Substitutions in a minibinder against a DUF1476 domain-containing protein

The target is a DUF1476 domain-containing protein from an Alphaproteobacteria bacterium.

Target sequence: MPTLADREKEFEARFKHDQEFKFKATARRNRLLGLWAAELLGLLGEAAEVYVKHVVDAQFEPGGDKHVVTKVADDLGAKDPTLTPARVQFELEHFAERAKQQLMQE

Starting minibinder: MSEEEIVKKAEKFFEALIEAIEDEELREEVKRLLKIAKKDKSEEYLIAAFLKANEILPEGVDEDDPLYEKVEKYRKKFKEALLELLNNQ

Co-folded model of the target and the binder:
């Protein structure tokens, strides 16, 4: 029979796994967003991968998702002002769903 | 950097954040992150917990709060350790 300690242990394990899944999904999402933005910036090969890494690393700043959107929007807006923060937020949400689907297939 | 050193950096950041957060619900979330970090020293979890705390920080602590600089100091030390870990993989 599960004790109170057993139920707490199960809750903590699930919480840990949920956080780990969210990290993986977020990293995948940011990589997809970075690749999309790199293409629009005209970056190729290693330059694109460097840019993608910068987008992934942006998640490590306070605000997380908001910082990523702001960074990408600033980068794209310098080249094409029609690529607004609202457009980048829309793409972030699209890539978030795609990232979750990709992780579930692995 | 050892698993113990990374966990100690996590503890310092989370403890500073817990001290600074006034919102009870947000503080309890960070306490949960800390409890699990001390019990299960998974590097993947530590990265995930850091990212969650980064989302909480701007909602839980005003930049004008006198504790903000202490929180940010420990956050940066933990961030640097985690990014170094990721770059070596």
């Amino acid at each position: 029979m599960p004790t109170l300690a057993d139920r707490e242990k199960e809750f903590e394990a699930r919480f840990k796994h949920d956080q780990e899944f969210k990290f993986k999904a977020t990293a995948r999402r940011n990589r997809l967003l970075g690749l999309w933005a790199a293409e629009l910036l005209g970056l190729l090969g290693e330059a694109a991968e460097v840019y993608v890494k910068h987008v992934v690393d942006a998640q490590f700043e306070p605000g997380g998702d908001k910082h990523v959107v702001t960074k990408v929007a600033d980068d794209l807006g310098a080249k094409d002002p029609t690529l607004t923060p609202a457009r980048v937020q829309f793409e972030l949400e699209h890539f978030a769903e795609r990232a979750k689907q990709q992780l579930m297939q692995e | 950097m050892s698993e113990e050193e990374i966990v100690k950096k996590a503890e310092k950041f989370f403890e500073a954040l817990i001290e600074a957060i006034e919102d009870e619900e947000l503080r309890e979330e960070v306490k949960r992150l800390l409890k699990i970090a001390k019990k299960d020293k998974s590097e993947e979890y530590l990265i995930a917990a850091f990212l969650k705390a980064n989302e909480i920080l701007p909602e839980g602590v005003d930049e004008d709060d006198p504790l903000y600089e202490k929180v940010e100091k420990y956050r940066k030390k933990f961030k640097e350790a985690l990014l170094e870990l990721l770059n070596n993989q």

Nothing here was measured, and all structures and outcomes are computed predictions.

The first variant makes Ala48→Ser in the binder's third helix, where alanine rests against the target's Gln19 and Phe23. It is predicted to destabilize the complex greatly. Serine keeps both contacts, but binder Asn54 loses a hydrogen bond to the backbone of target Glu61. Serine's weaker preference for helices may unsettle this segment. The starting sequence remains the working design.

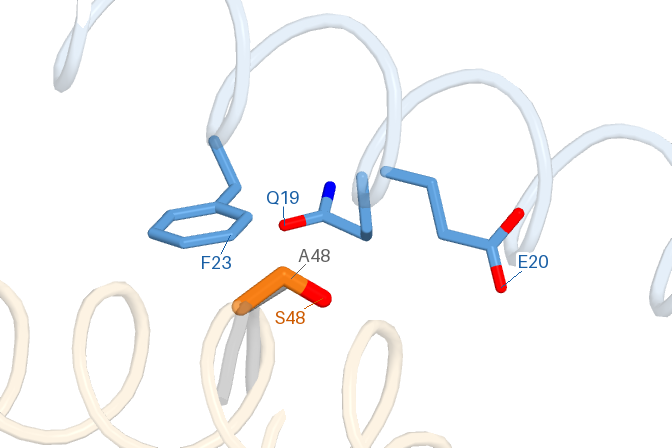
Ala48→Ser is shown with the old side chain in gray, the new one in orange, and target Gln19, Glu20 and Phe23 in blue. Here and below, any dashes link polar atoms that lie close in one sampled model; a bond that most other predictions lack is treated as absent in the text.

Ala48→Ile replaces the same alanine beside target Gln19 and Phe23. This is expected to hurt badly, and no reliable bound arrangement emerges. Isoleucine branches right next to the backbone, which may be awkward where two helices meet.

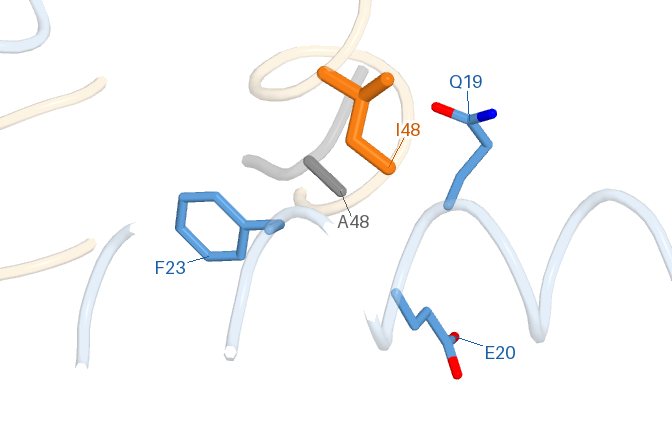
Ala48→Ile is shown beside target Gln19, Glu20 and Phe23.

In the binder's second helix, Arg32→Phe changes a residue lying against target Phe11 and Phe15. The substitution is predicted to stabilize the complex and enters the working design. Phenylalanine keeps both neighbors and also touches target Glu12. An aromatic ring probably suits this pair of target rings better than a flexible, charged chain does.

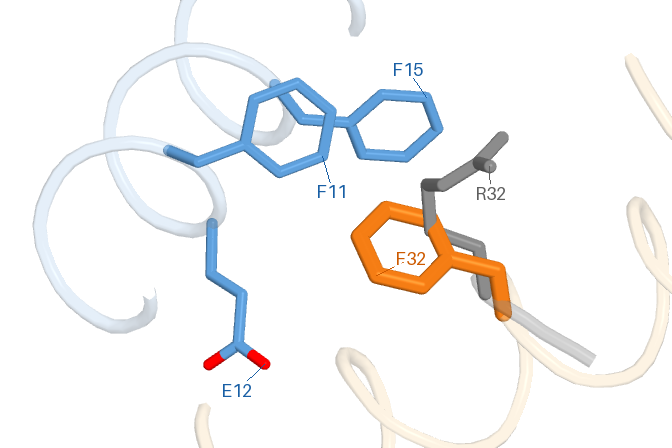
Arg32→Phe is shown with target Phe11, Glu12 and Phe15.

Leu83→Tyr, in the binder's fourth helix, alters a contact with target Phe60. It is expected to hurt. Tyrosine still meets that ring and reaches target Asp57 too, but its rigid bulk may fit less well. An added contact need not be a gain.

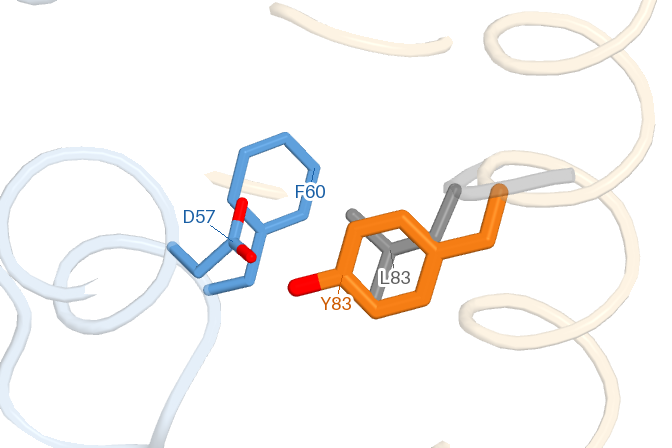
Leu83→Tyr is shown with target Asp57 and Phe60.

One turn earlier, Lys79→Leu replaces a lysine that leans on target Phe60 and forms a salt bridge with target Glu61. Strong destabilization is predicted. Leucine retains the ring contact but cannot pair with the glutamate, and binder Arg75 loses its own bridge to that residue. Positive charge here probably helps hold the target's loop.

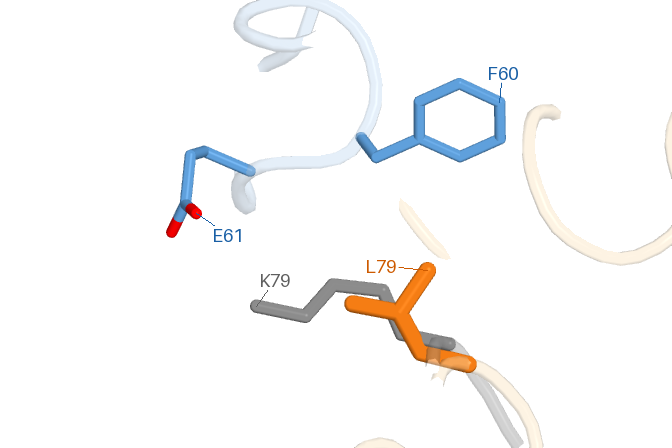
Lys79→Leu is shown with target Phe60 and Glu61.

Asn54→Arg changes a third-helix residue that hydrogen bonds to the target backbone at Phe60, Glu61 and Gly63 and touches target Pro62. The variant is expected to hurt severely, leaving the binder's placement uncertain. Hydrogen bonds demand precise geometry, and arginine is likely too long to reproduce those made by asparagine's short amide.

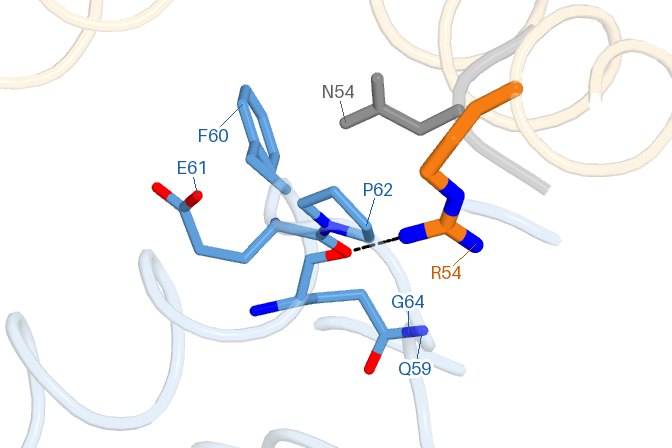
Asn54→Arg is shown with target Gln59, Phe60, Glu61 and Pro62.

The next variant combines Asp40→Glu, Glu44→Gln and Tyr45→Glu. In the binder, Asp40 forms a salt bridge with target Lys16, Glu44 pairs with target Lys24 while lying near target Glu20, and Tyr45 covers target Lys16, Gln19 and Glu20. Together the substitutions are predicted to destabilize the complex greatly, and no dependable structure results. Trading a ring for a negative charge beside target Glu20 is a plausible cause, though the effects cannot be separated.

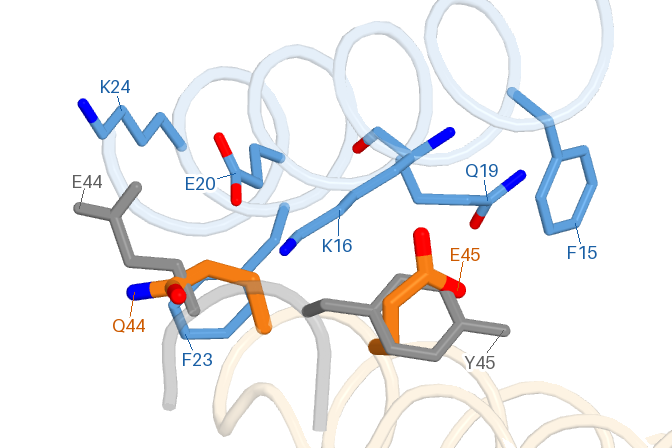
Tyr45→Glu and Glu44→Gln are shown with target Lys16, Gln19, Glu20 and Lys24.

Phe50→Leu alters a third-helix contact with target Phe60. This one is expected to hurt. Leucine still reaches the target ring, but presumably covers it less fully than phenylalanine does.

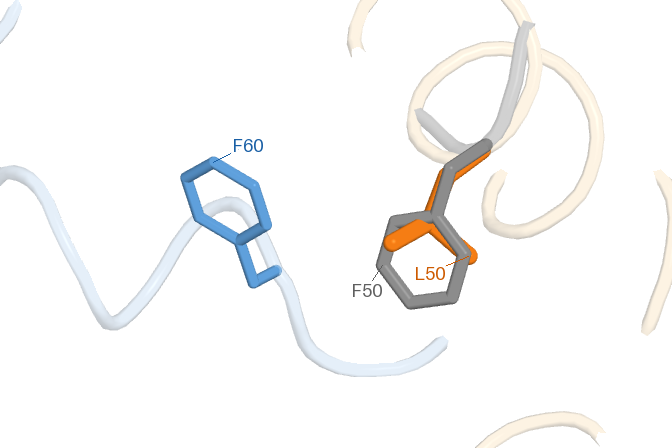
Phe50→Leu is shown with target Phe60.

Lys52→Gly removes a third-helix side chain that only grazes target Gln19. Predicted stability is about unchanged, and the working design keeps lysine. Glycine makes no lasting contact, suggesting that this position contributes little to the interface.

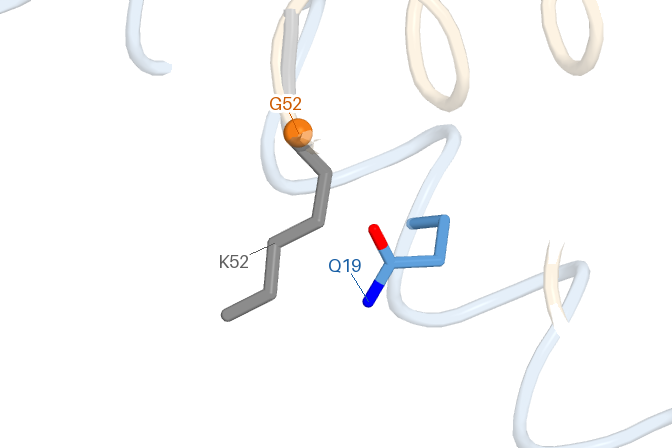
Lys52→Gly is shown with target Gln19.

Phe32→Arg, Leu33→Ile and Glu44→Val come together. Binder Phe32 and Leu33 both touch target Phe15, while binder Glu44 sits by target Glu20 and Lys24. The combination is predicted to destabilize the complex. Isoleucine keeps its contact, arginine misses target Phe11 and Glu12, and valine meets target Phe23 but forfeits the salt bridge to Lys24. Undoing the earlier gain at binder position 32 may explain much of this.

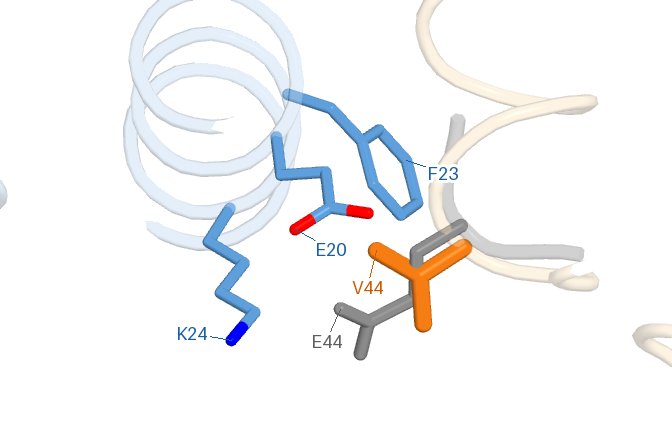
Glu44→Val is shown with target Glu20, Phe23 and Lys24.

Ile47→Gly removes a third-helix side chain that touches target Phe23 and Phe60. It is expected to help, and is carried forward alongside Phe32. Glycine scarcely reaches target Phe23, but binder Glu44 and Ala48 now settle against that ring. Removing bulk may let the helices sit closer, apparently outweighing the contacts that binder Asn54 and Arg75 lose around the target's loop.

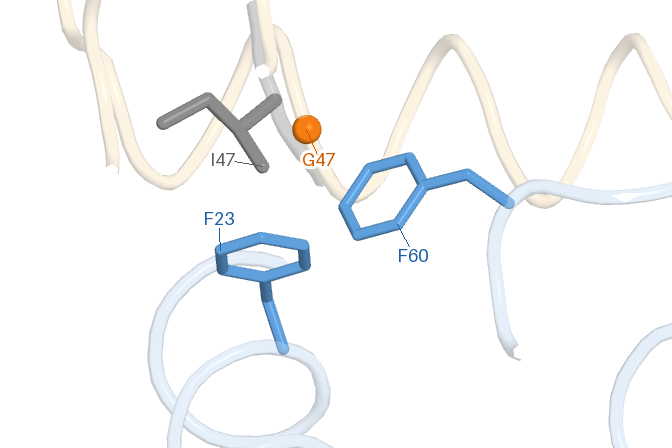
Ile47→Gly is shown with target Phe23 and Phe60.

Another variant joins Phe32→Glu, Lys35→Glu and Tyr45→Lys. The phenylalanine lies on target Phe11, Glu12 and Phe15, the lysine pairs with target Glu12, and the tyrosine spans target Phe15, Lys16, Gln19 and Glu20. A large destabilization is predicted, with no trustworthy binding arrangement. Two new acids near target Glu12 could repel it, and the loss of both rings could add to the damage.

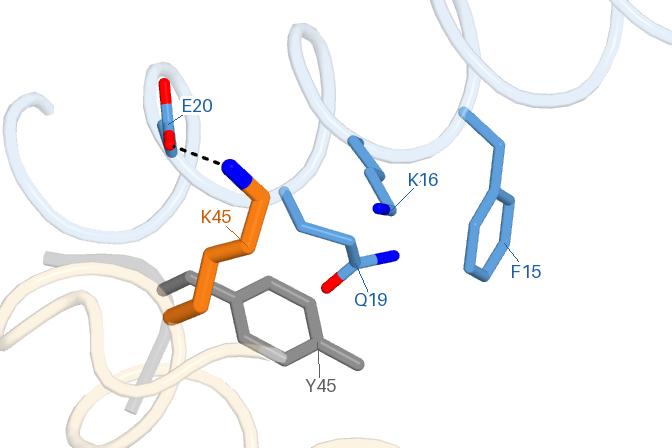
Tyr45→Lys is shown with target Phe15, Lys16, Gln19 and Glu20.

Near the end of the fourth helix, Leu86→Lys replaces a residue touching target Phe23 and Phe60. The substitution is expected to hurt. Lysine gains a salt bridge with target Asp57 but leaves Phe23, and binder Asn87 loses its contacts with target Lys53 and Asp57. The new ion pair seems a poor exchange for nonpolar packing against both rings.

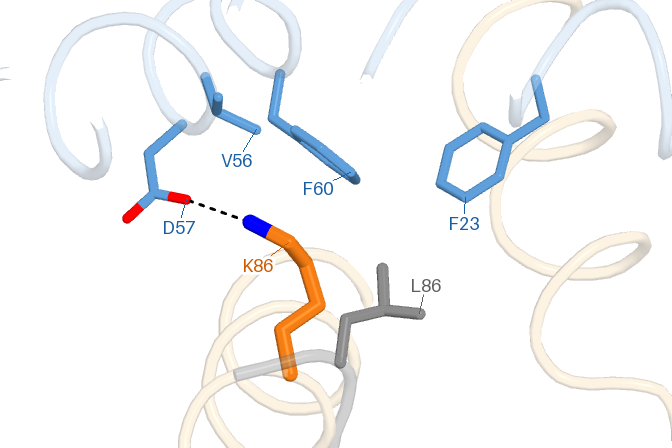
Leu86→Lys is shown with target Phe23, Val56, Asp57 and Phe60.

Asp40→Thr, Ala48→Gln and Pro58→Glu are made together. The aspartate, in a binder loop, pairs with target Lys16, the alanine touches target Gln19 and Phe23, and the proline has no consistent target partner. This variant is predicted to stabilize the complex, and all three substitutions join the working design. Threonine stays against target Lys16 without the salt bridge, and glutamate hydrogen bonds to the backbone of target Gly63. Glutamine keeps alanine's neighbors, reaches target Lys22 and hydrogen bonds to the backbone of target Phe23. It favors helices more than serine and lacks isoleucine's early branch, which may explain why it fits, but no single substitution can take the credit.

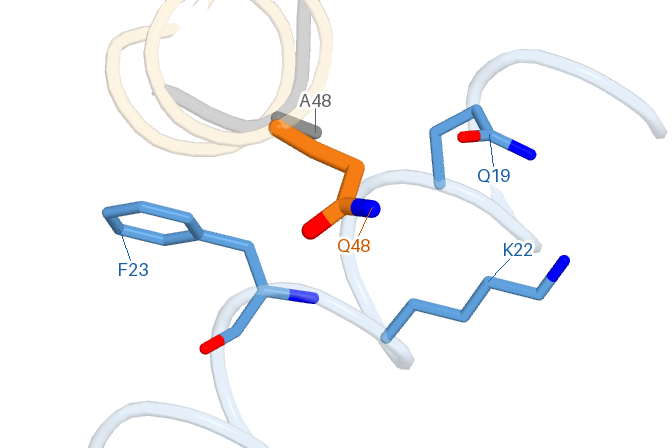
Ala48→Gln is shown with target Gln19, Lys22 and Phe23.

Tyr45→Arg changes only the binder residue lying across target Phe15, Lys16 and Gln19. It is expected to hurt greatly, and the binder can no longer be placed with confidence. The flat ring likely supplies important packing, and a positive charge may also be unwelcome beside target Lys16.

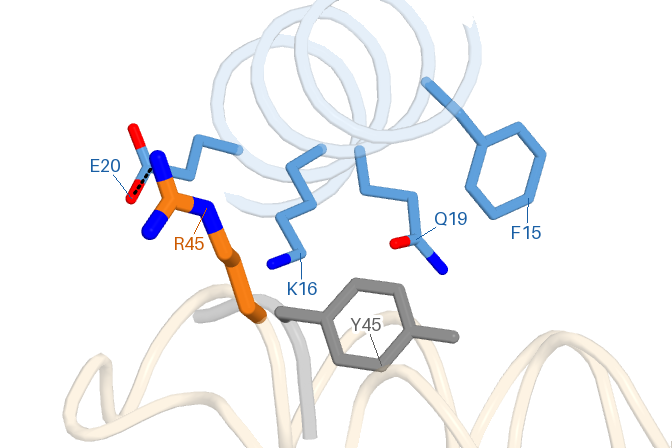
Tyr45→Arg is shown with target Phe15, Lys16, Gln19 and Glu20.

Thr40→Lys, Tyr45→Met and Leu82→Gln span both ends of the interface. The threonine touches target Lys16, the tyrosine covers target Phe15, Lys16 and Gln19, and the leucine meets target Phe60. The set is predicted to destabilize the complex sharply and yields no reliable contacts to inspect. Methionine may be an inadequate stand-in for a ring, although either other substitution could be responsible.

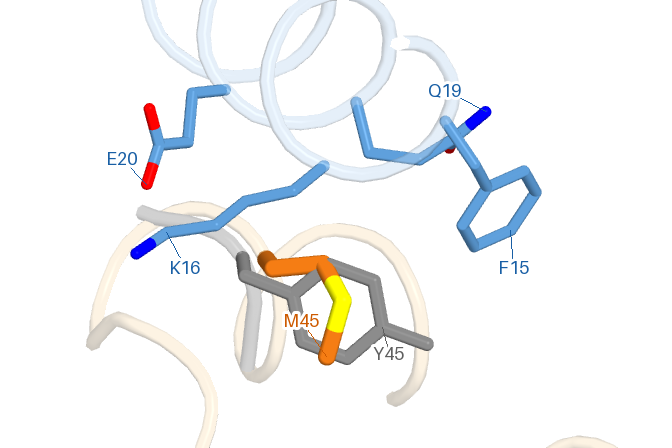
Tyr45→Met is shown with target Phe15, Lys16, Gln19 and Glu20.

Leu83→Gln revisits a binder leucine beside target Phe60. It is expected neither to help nor to hurt appreciably, so leucine stays. Glutamine preserves the contact, suggesting that tyrosine's difficulty here comes from size or shape more than polarity.

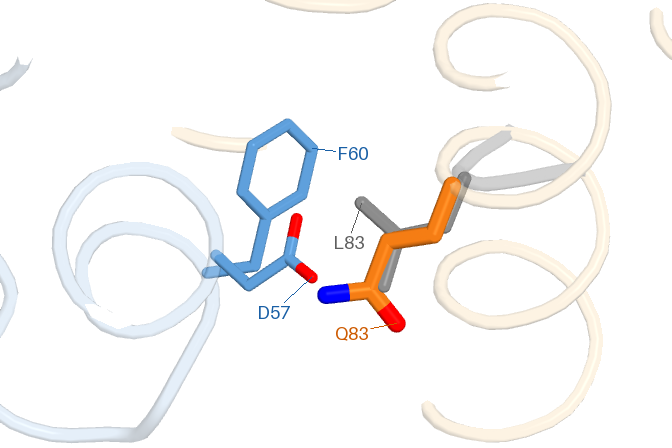
Leu83→Gln is shown with target Asp57 and Phe60.

Phe32→Leu, Ile36→Val and Tyr45→Phe change three binder residues around target Phe15, with the isoleucine also touching target Glu12 and Lys16. The complex is predicted to be about as stable as before, and the working design is kept. Valine and the new phenylalanine retain their predecessors' contacts, while leucine still meets target Phe11 and Phe15. Similar nonpolar shapes appear sufficient, and the tyrosine hydroxyl seems dispensable in this combination.

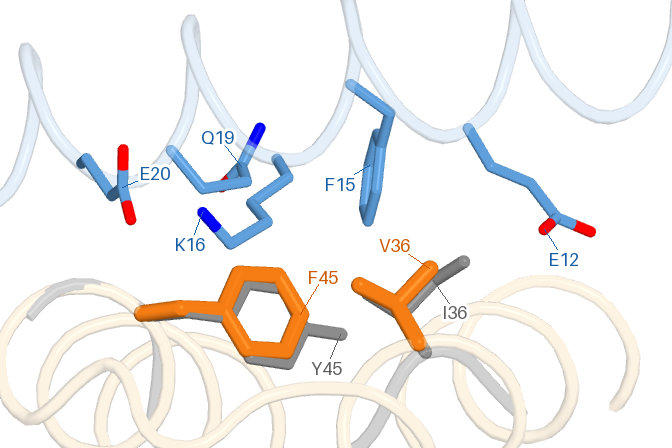
Tyr45→Phe and Ile36→Val are shown with target Glu12, Phe15, Lys16 and Gln19.

Glu44→Lys reverses the charge of a binder residue lying against target Glu20, Phe23 and Lys24. Little change in stability is expected, and glutamate is retained. Lysine touches the same residues. With both an acid and a base nearby, neither charge may have a clear advantage.

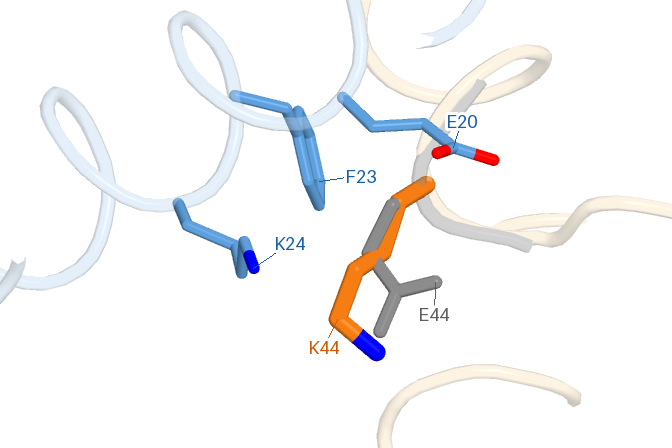
Glu44→Lys is shown with target Glu20, Phe23 and Lys24.

The best design carries Arg32→Phe, Asp40→Thr, Ile47→Gly, Ala48→Gln and Pro58→Glu. It is predicted to form a far more stable complex than the starting minibinder, and its interface is modelled with confidence.

Final sequence: MSEEEIVKKAEKFFEALIEAIEDEELREEVKFLLKIAKKTKSEEYLGQAFLKANEILEEGVDEDDPLYEKVEKYRKKFKEALLELLNNQ

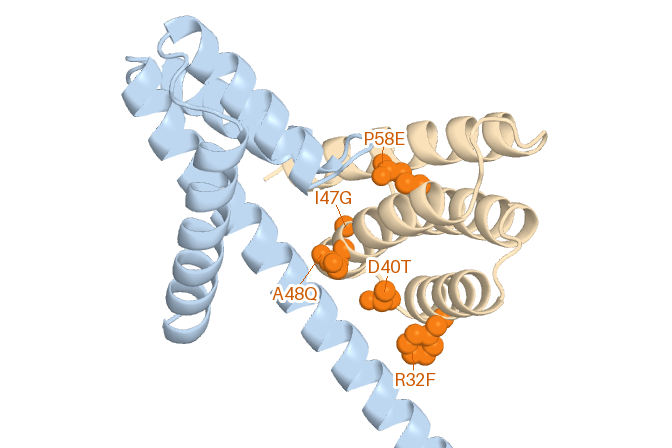
The final complex is shown with the target in pale blue, the binder in pale orange, and side chains that differ from the start as orange spheres.

The predictions favor a binder that covers two aromatic patches on the target. Around target Phe11 and Phe15, they favor nonpolar side chains at binder positions 32, 33 and 36, and a ring at 45, either tyrosine or apparently phenylalanine. Binder Lys35 and Lys39 complement the adjacent target Glu12. Around target Phe23 and Phe60, binder Phe50 and Leu86 are preferred to the replacements tried, with Leu51 and Leu82 adding packing and position 83 accepting leucine or glutamine.

Facing target Phe23, the favored binder has glycine at 47 and glutamine at 48, the latter supported only together with Thr40 and Glu58. Near the target's loop, it keeps Asn54 for backbone hydrogen bonding and Lys79 to pair with target Glu61. Binder positions 44 and 52 appear more permissive. The predictions argue against charged residues at binder positions 32, 45 and 86, serine or isoleucine at 48, arginine at 54, leucine at 79 and a bulky ring at 83.